A glutamate on a helix of the target, an exosome protein from an unclassified Nitrosopumilus, lies at the center of the site, surrounded by aromatic and basic side chains of an antibody Fv. Other acidic residues and exposed hydrophobic ones lie nearby. All structures and binding outcomes described here are computational predictions, and none comes from an assay.

The target sequence is: MNVVLEIGTKNYLDDLLCIKKHLSHMETLVGCHASYTLSEPSSKFGWTFFKLEFKSNLQISISEKFSDTLLKYQLNDESQTFAKFMGDYFLSRGCNVKINPVN

The starting Fv is: VH: QVQLVQSGAEVKKPGASVKLSCKASGFTFTSYFISWVRQAPGQGLEWMGEIYPKVGFINYAQKFQGRVTITADTSTSTAYMELSSLRSEDTAVYYCARRLRLIIGKKITIYGRYFDSWGQGTLVTVSS VL: DIQMTQSPSSLSASVGDKVTITCHASQGISKMLAWYQQKPGKAPKPLIYAASNLQSGVPSRFSGGGSGADYTLTISSLQPEDFATYYCQQTLSYPFTFGQGTKVEIK

Here is the predicted structure of the unmutated complex.
Amino acid sequence: MNVVLEIGTKNYLDDLLCIKKHLSHMETLVGCHASYTLSEPSSKFGWTFFKLEFKSNLQISISEKFSDTLLKYQLNDESQTFAKFMGDYFLSRGCNVKINPVN
Amino acid sequence: QVQLVQSGAEVKKPGASVKLSCKASGFTFTSYFISWVRQAPGQGLEWMGEIYPKVGFINYAQKFQGRVTITADTSTSTAYMELSSLRSEDTAVYYCARRLRLIIGKKITIYGRYFDSWGQGTLVTVSS
Amino acid sequence: DIQMTQSPSSLSASVGDKVTITCHASQGISKMLAWYQQKPGKAPKPLIYAASNLQSGVPSRFSGGGSGADYTLTISSLQPEDFATYYCQQTLSYPFTFGQGTKVEIK
Repeated sequence: MNVVLEIGTKNYLDDLLCIKKHLSHMETLVGCHASYTLSEPSSKFGWTFFKLEFKSNLQISISEKFSDTLLKYQLNDESQTFAKFMGDYFLSRGCNVKINPVN
Repeated sequence: QVQLVQSGAEVKKPGASVKLSCKASGFTFTSYFISWVRQAPGQGLEWMGEIYPKVGFINYAQKFQGRVTITADTSTSTAYMELSSLRSEDTAVYYCARRLRLIIGKKITIYGRYFDSWGQGTLVTVSS
Repeated sequence: DIQMTQSPSSLSASVGDKVTITCHASQGISKMLAWYQQKPGKAPKPLIYAASNLQSGVPSRFSGGGSGADYTLTISSLQPEDFATYYCQQTLSYPFTFGQGTKVEIK
């Protein structure tokens, strides 16, 4: 089952470029290729939303590589844990986005 | 009846390469990591690296980076480890072992990261 | 890398003795610790996972405990088949390092 995150941004063009850049770096780090998709955006109330879908190979590889960080979150749900990790990752790289798992 | 059956002993000269095999049966090969661990005579255990065959994720211990190559053939349920530029200190028994991938949650699968099944070991002797 | 240090490196004991082996990690490992038993000429056999959980088929005289950086393996009443070398291993982060081993010998 692929993990899907909803991304909210007030600066779509800058944040899209930031996300693409750092997803490319992440794929290189964990040895994945073309393992995510980004949806078309939609805008509402000054926010732009789009979805980021991870193929299982990318989600598993990230989770194994950064297991020490993921385990420190001590969340009961794999999707919430992964979403929190990816949100913290993007924020640390200067991507000022809001991230939520899609249930 | 989980089994990991390894290839036979090898004798090599310094500078050569060796490629060892580890054939899995009794479980879904693609759903587990296969790790490689070595043990020099009279010494302890040393983790070398592992592969997750479903997706091809690989991690190597830094010490072996550049000399070790771990691969898997899902059609034969077989993992391979190749160690190049052999030295006398590479003389060891080489084990393959399986482990479950990390699954985040409150179940014991977070805590179940360990090598629950091991192959019989393959002696590699590197002699001048 | 997380370094794993076992104590003692070897011990002599008699059948029926209580044996305790300790394992110290160079940092906290959040109970991501396994114990293995190895007899000469054989592959390691899992005993304990996640610091305290007994592997299926392992006798109840084996137990594990600890937290943070410090862990123990206890054999409550040593049996003839328990003379072996014991290893701890952390599995929190790569590389998954082992302790140097503890050899348990007949006194």

The prefixes H: and L: mark the antibody's heavy and light chains, each numbered sequentially, and target residues carry no prefix. Initially, the central Glu64 forms salt bridges with H:Arg99 and H:Arg113, while H:Arg101 pairs with Glu78. Each variant is built on, and compared with, the best design so far, called the reference.

The first variant changes H:Phe33 to His, H:Ile104 to Leu and L:Tyr94 to Asn. The CDR-H1 phenylalanine rests on Glu64, the CDR-H3 isoleucine lies against Glu78 and Thr81, and the CDR-L3 tyrosine grazes Glu64. With these mutations, predicted binding suffers. No reliable pose emerges, so contacts cannot apportion the blame.

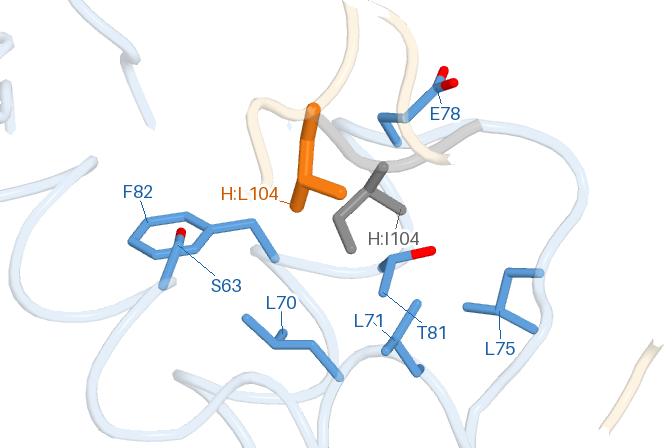
H:Ile104 to Leu is shown near Leu71, Glu78 and Thr81, with the old side chain gray, the new one orange and target residues blue. In every panel, a dashed line is a polar contact in that particular model; the text goes by what most predictions agree on, which may be fewer bonds.

L:Tyr94 to Asn recurs alongside H:Lys106 to Arg, which replaces a CDR-H3 lysine that just reaches Asn76. Under this pair, computed affinity moves downward. The pose is again uncertain, and the shared asparagine is a plausible but unisolated cause.

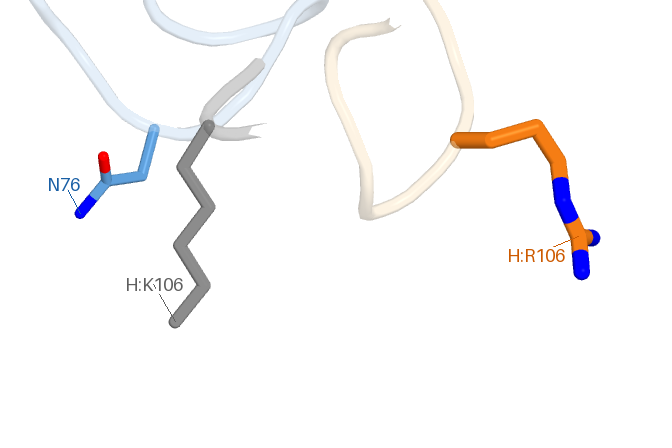
H:Lys106 to Arg appears beside Asn76, with the variant laid onto the earlier design's pose.

H:Ile58 to Lys alters a CDR-H2 residue with no stable target contact. What it does is boost predicted binding, and this variant becomes the reference. The lysine makes no stable contact either, although longer-range attraction to the acidic site might account for the gain.

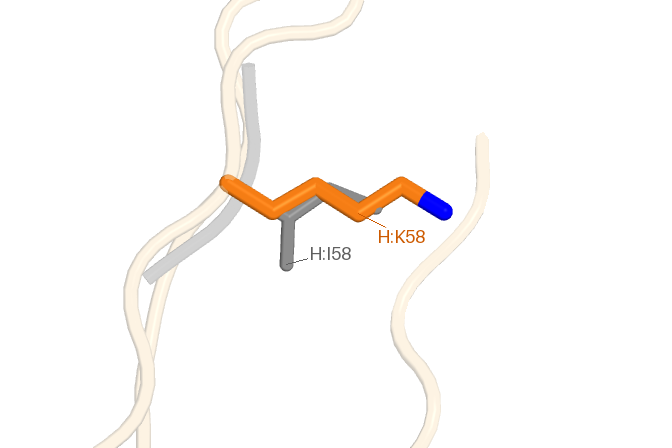
H:Ile58 to Lys is shown with no target residue close enough to draw.

The next variant combines H:Leu102 to His, H:Lys107 to Tyr and L:Leu92 to Arg. Both leucines lie against Leu71, with backbone hydrogen bonds to Glu64 and Ser67 respectively, and the lysine skims Asn76. With these swapped in, the Fv ends up a weaker binder in the model. L:Arg92 gains a salt bridge to Asp68, but H:His102 scarcely meets Glu64 and H:Tyr107 has no steady partner. The lost packing and hydrogen bonds may outweigh the new charge pair.

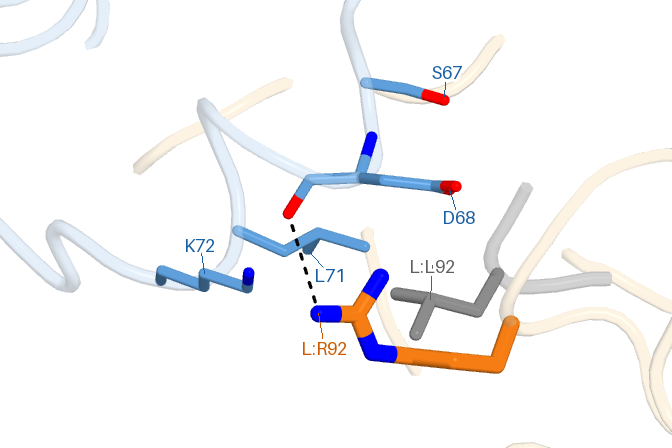
L:Leu92 to Arg is shown with Ser67, Asp68, Leu71 and Lys72.

Within CDR-H3, H:Ile103 to Arg and H:Ile108 to Asn replace, respectively, a residue that brushes Glu78 and one without steady contact. Here predicted binding improves, and both mutations pass into the reference. H:Asn108 settles against Gln74, while H:Arg103 still only brushes Glu78. Polar side chains may suit these peripheral positions better, though neither mutation can be credited alone.

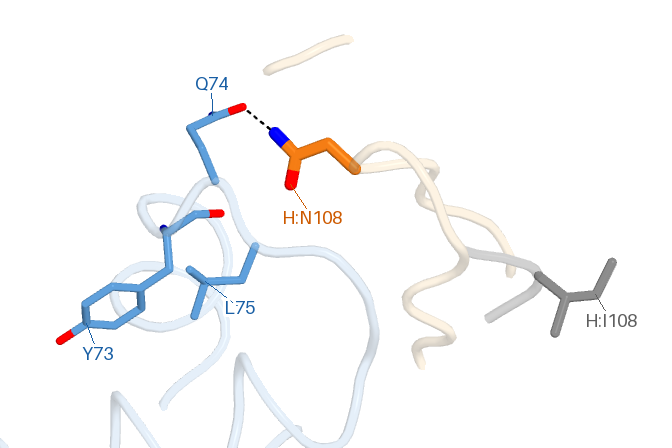
H:Ile108 to Asn appears near Tyr73, Gln74 and Leu75, with the old binder laid onto the new pose.

H:Thr109 to Tyr comes with L:Leu92 to Glu and L:Tyr94 to His. The threonine has no regular partner, the leucine touches Leu71 and bonds to Ser67 through its backbone, and the tyrosine grazes Glu64. Under these mutations, expected affinity falls. H:Tyr109 and L:His94 add no contacts, while the Ser67 bond and the packing of H:Ile104 on Leu71 disappear, which may explain the decline.

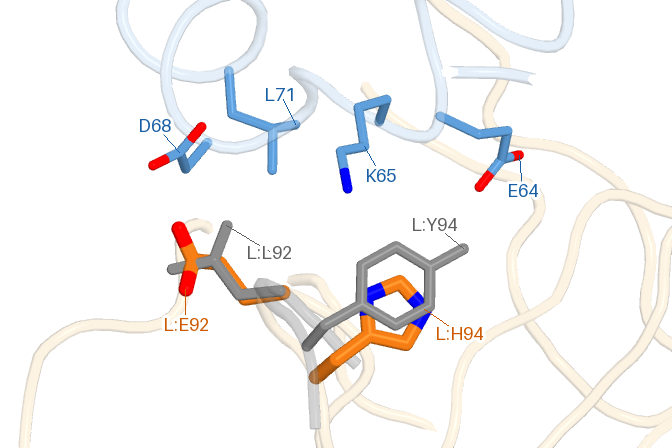
L:Leu92 to Glu and L:Tyr94 to His are shown with Glu64, Lys65, Asp68 and Leu71.

H:Pro53 to Ala, at a CDR-H2 position without steady contact, accompanies H:Ile104 to Phe, where the isoleucine now lies against Leu71, Glu78 and Thr81. What the pair does is reduce computed binding. The ring keeps those partners and adds Leu70, and its backbone bonds to Glu78, while the alanine stays unengaged. These contacts do not explain the loss.

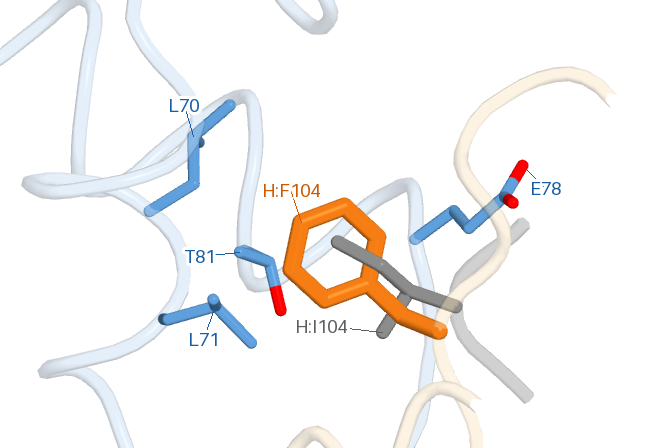
H:Ile104 to Phe is drawn among Leu70, Leu71, Glu78 and Thr81.

L:Tyr94 to His is then made alone, replacing the ring at the edge of Glu64. This swap leaves a weaker predicted binder. The histidine hydrogen-bonds to Asp68 and H:Arg103 gains a salt bridge to Glu78, but L:Leu92 loses its backbone bond to Ser67. The rearrangement may cost more than the new bonds return.

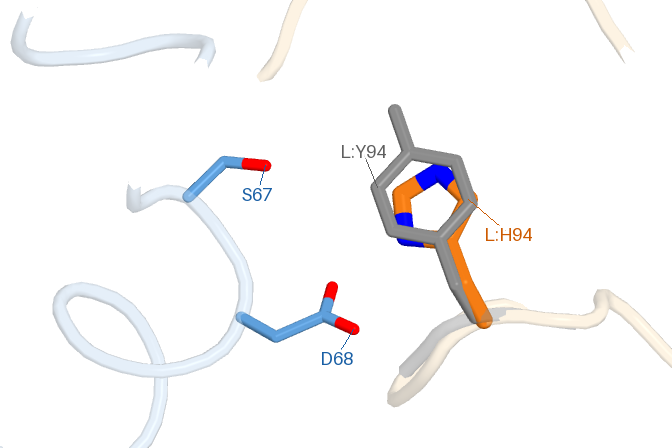
L:Tyr94 to His appears with Ser67 and Asp68, with the old binder laid onto the new pose.

Another variant pairs H:Ile104 to Phe with H:Thr109 to Tyr. Of the old residues, only the isoleucine engages the target, at Leu71, Glu78 and Thr81. For this pair, modelled binding suffers. The phenylalanine also reaches Ser63, Ser67 and Leu70, but the tyrosine finds no partner. Losses elsewhere, including H:Asn108 on Gln74 and H:Ile110 on Leu71, may offset the broader packing.

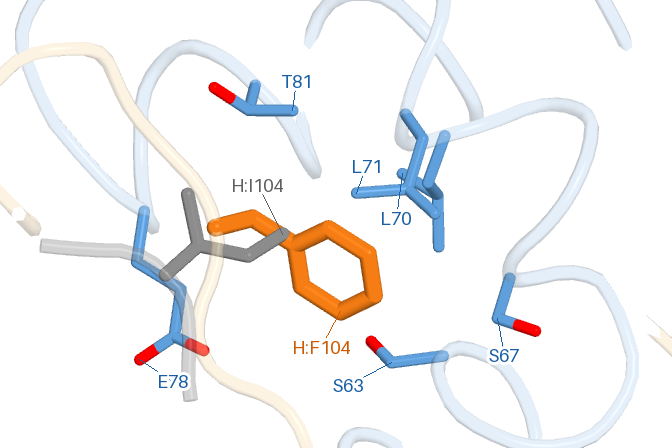
H:Ile104 to Phe is shown with Ser63, Ser67, Leu70, Leu71, Glu78 and Thr81.

H:Ile104 to Phe by itself isolates the change at that same patch. Under it, predicted affinity moves downward. The residue gains Leu70 and a backbone bond to Glu78 but gives up Thr81, suggesting that the larger side chain fits imperfectly in this setting.

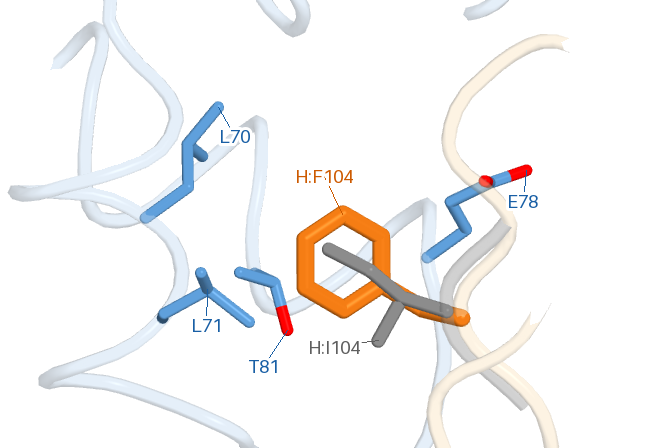
H:Ile104 to Phe is shown beside Leu70, Leu71, Glu78 and Thr81.

H:Ile104 to Phe is next joined by L:Leu92 to Glu and L:Tyr94 to His, altering two residues that touch Leu71 and one that grazes Glu64. What the combination does is boost predicted binding, and all three enter the reference. The pose shifts, and H:Phe104 spreads across Ser63, Glu64, Ser67, Leu70, Leu71 and Thr81, with a backbone bond to Thr81. L:His94 hydrogen-bonds to Asp68, while L:Glu92 keeps only glancing contacts. Glu64 loses its bonds to H:Arg99 and H:Leu102 but gains packing from H:Phe57 and H:Arg101. Since the phenylalanine and histidine each lose alone, the benefit probably depends on the shifted pose accommodating them together.

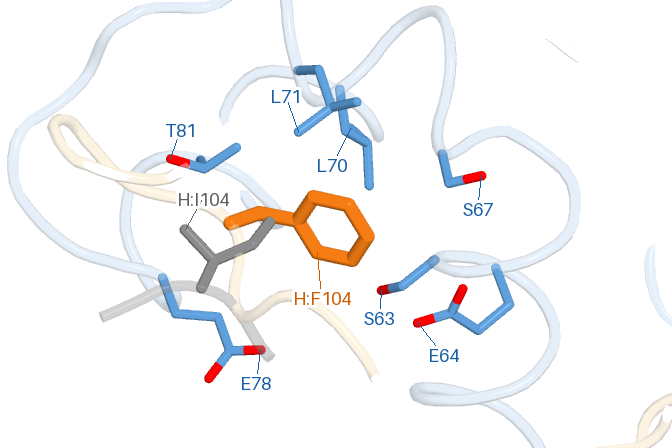
H:Ile104 to Phe is drawn with Ser63, Glu64, Ser67, Leu70, Leu71, Glu78 and Thr81.

H:Arg101 to Leu replaces a CDR-H3 residue that rests on Ile60 and forms salt bridges with both Glu64 and Glu78. With leucine swapped in, the Fv is predicted to end up a far weaker binder. Only the Ile60 contact survives at this position, and the pose shifts. H:Arg99 regains Glu64, but this apparently cannot replace a positive charge set between two carboxylates.

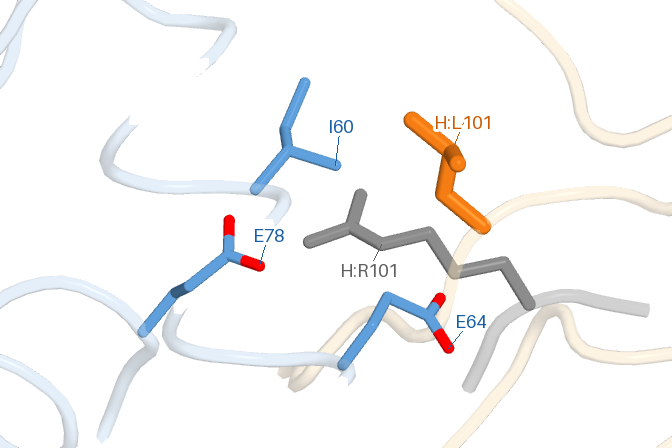
H:Arg101 to Leu is shown with Ile60, Glu64 and Glu78.

H:Leu102 to Ala, H:Phe104 to Leu and H:Gly105 to Pro alter a contact with Leu71, the broadly packed ring and a glycine that skims Leu75. With this set, computed binding suffers severely. No dependable pose is found. Smaller side chains may leave the surface uncovered, and proline may distort the loop.

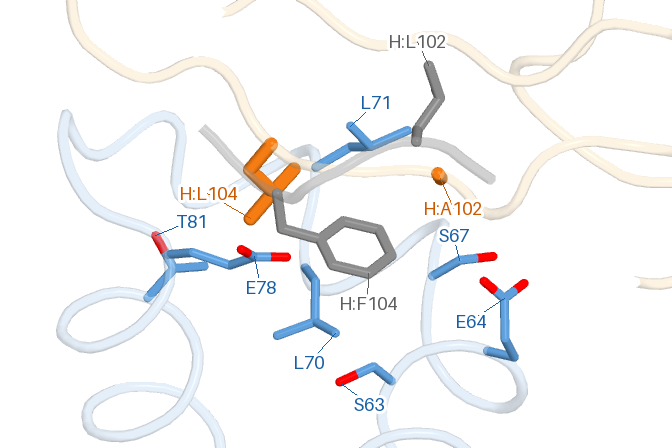
H:Phe104 to Leu and H:Leu102 to Ala appear near Glu64, Ser67, Leu70, Leu71 and Thr81.

H:Arg113 to His and L:His94 to Leu change two partners of Asp68. The arginine forms a salt bridge with it and also contacts Ser67 and Leu71, while the histidine supplies hydrogen bonds. Under these mutations, expected affinity drops sharply. The complex cannot be modelled with confidence, but leaving Asp68 short of polar partners is a likely cost.

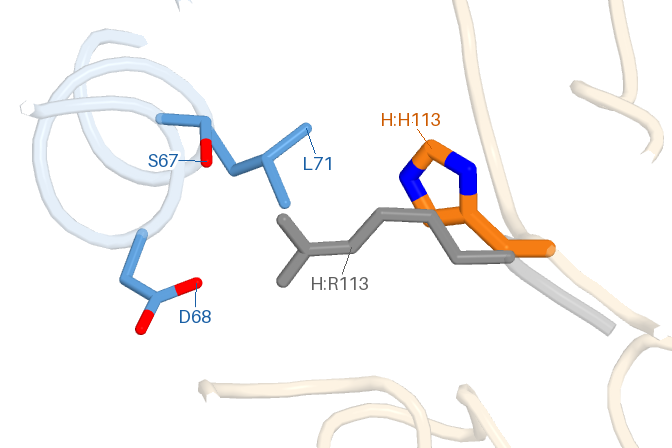
H:Arg113 to His appears with Ser67, Asp68 and Leu71, with the variant laid onto the earlier design's pose.

H:Lys54 to Glu and H:Arg103 to Thr replace a CDR-H2 lysine without steady contact and an arginine now paired with Glu78. What they do is reduce predicted binding. The threonine loses hold of Glu78, and the glutamate only brushes Ile60. Both the missing salt bridge and the more negative charge could count against binding at an acidic site.

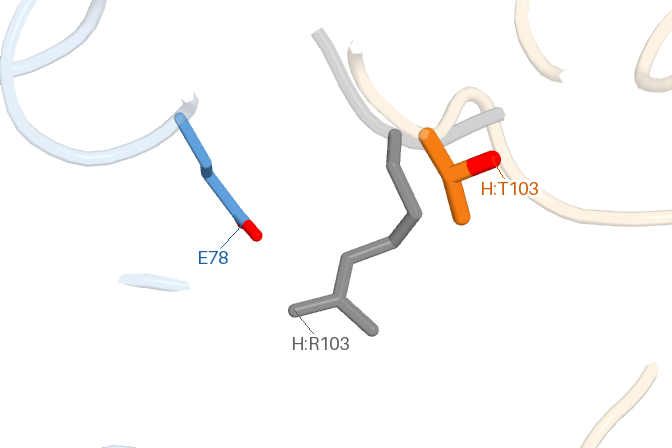
H:Arg103 to Thr is shown beside Glu78.

H:Phe104 to His and H:Gly105 to Tyr change the ring lying between Ser63 and Thr81 and its neighbor near Leu75. With both swapped in, the modelled Fv ends up a much weaker binder. The histidine makes no lasting contact, and the tyrosine takes over Leu70, Leu71 and Thr81. A ring supplied from the adjacent position seems a poor substitute, and the loop may also need glycine's flexibility.

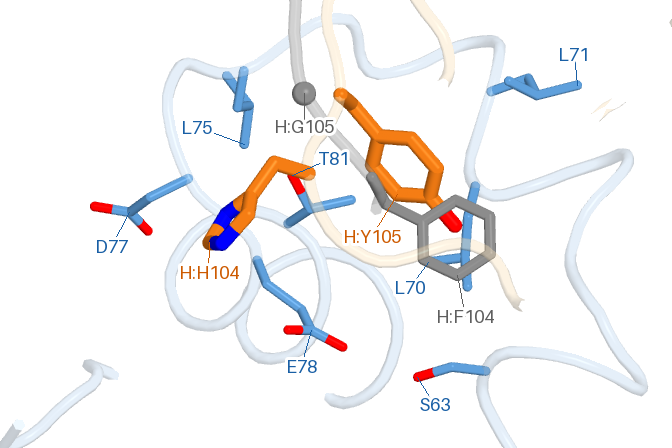
H:Phe104 to His and H:Gly105 to Tyr are shown near Leu70, Leu71, Leu75, Glu78 and Thr81.

The best design overall carries H:Ile58 to Lys, H:Ile103 to Arg, H:Ile104 to Phe, H:Ile108 to Asn, L:Leu92 to Glu and L:Tyr94 to His. It is predicted to bind far better than the starting Fv, through a confidently modelled interface.

Its sequence is: VH: QVQLVQSGAEVKKPGASVKLSCKASGFTFTSYFISWVRQAPGQGLEWMGEIYPKVGFKNYAQKFQGRVTITADTSTSTAYMELSSLRSEDTAVYYCARRLRLRFGKKNTIYGRYFDSWGQGTLVTVSS VL: DIQMTQSPSSLSASVGDKVTITCHASQGISKMLAWYQQKPGKAPKPLIYAASNLQSGVPSRFSGGGSGADYTLTISSLQPEDFATYYCQQTESHPFTFGQGTKVEIK

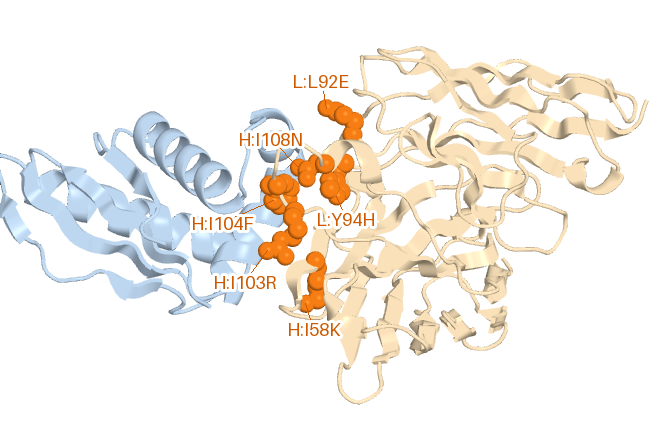
The whole final complex shows the target in pale blue, the binder in pale orange and side chains that differ from the start as orange spheres.

The predictions favor a binder that meets this target's carboxylates with basic or hydrogen-bonding side chains. The clearest case is H:Arg101 between Glu64 and Glu78. Evidence from combined mutations also supports H:Arg103 at Glu78, and H:Arg113 and L:His94 at Asp68, while lysine at H:58 helps without steady contact. Hydrophobic packing completes the interface, with H:Phe33 and H:Phe57 on Glu64, H:Tyr52 and H:Val55 on Ile60, and H:Leu102 and L:Met32 on Leu71. Phenylalanine at H:104 covers the patch around Leu70, but among these variants it is favored only in company with L:Glu92 and L:His94.

The predictions disfavor removing the interface arginines, shrinking the hydrophobic residues of CDR-H3 while stiffening the loop, and moving its aromatic contact to H:105. They also caution against judging a mutation by its added contacts, since the same side chain can fare differently as its neighbors and the pose change.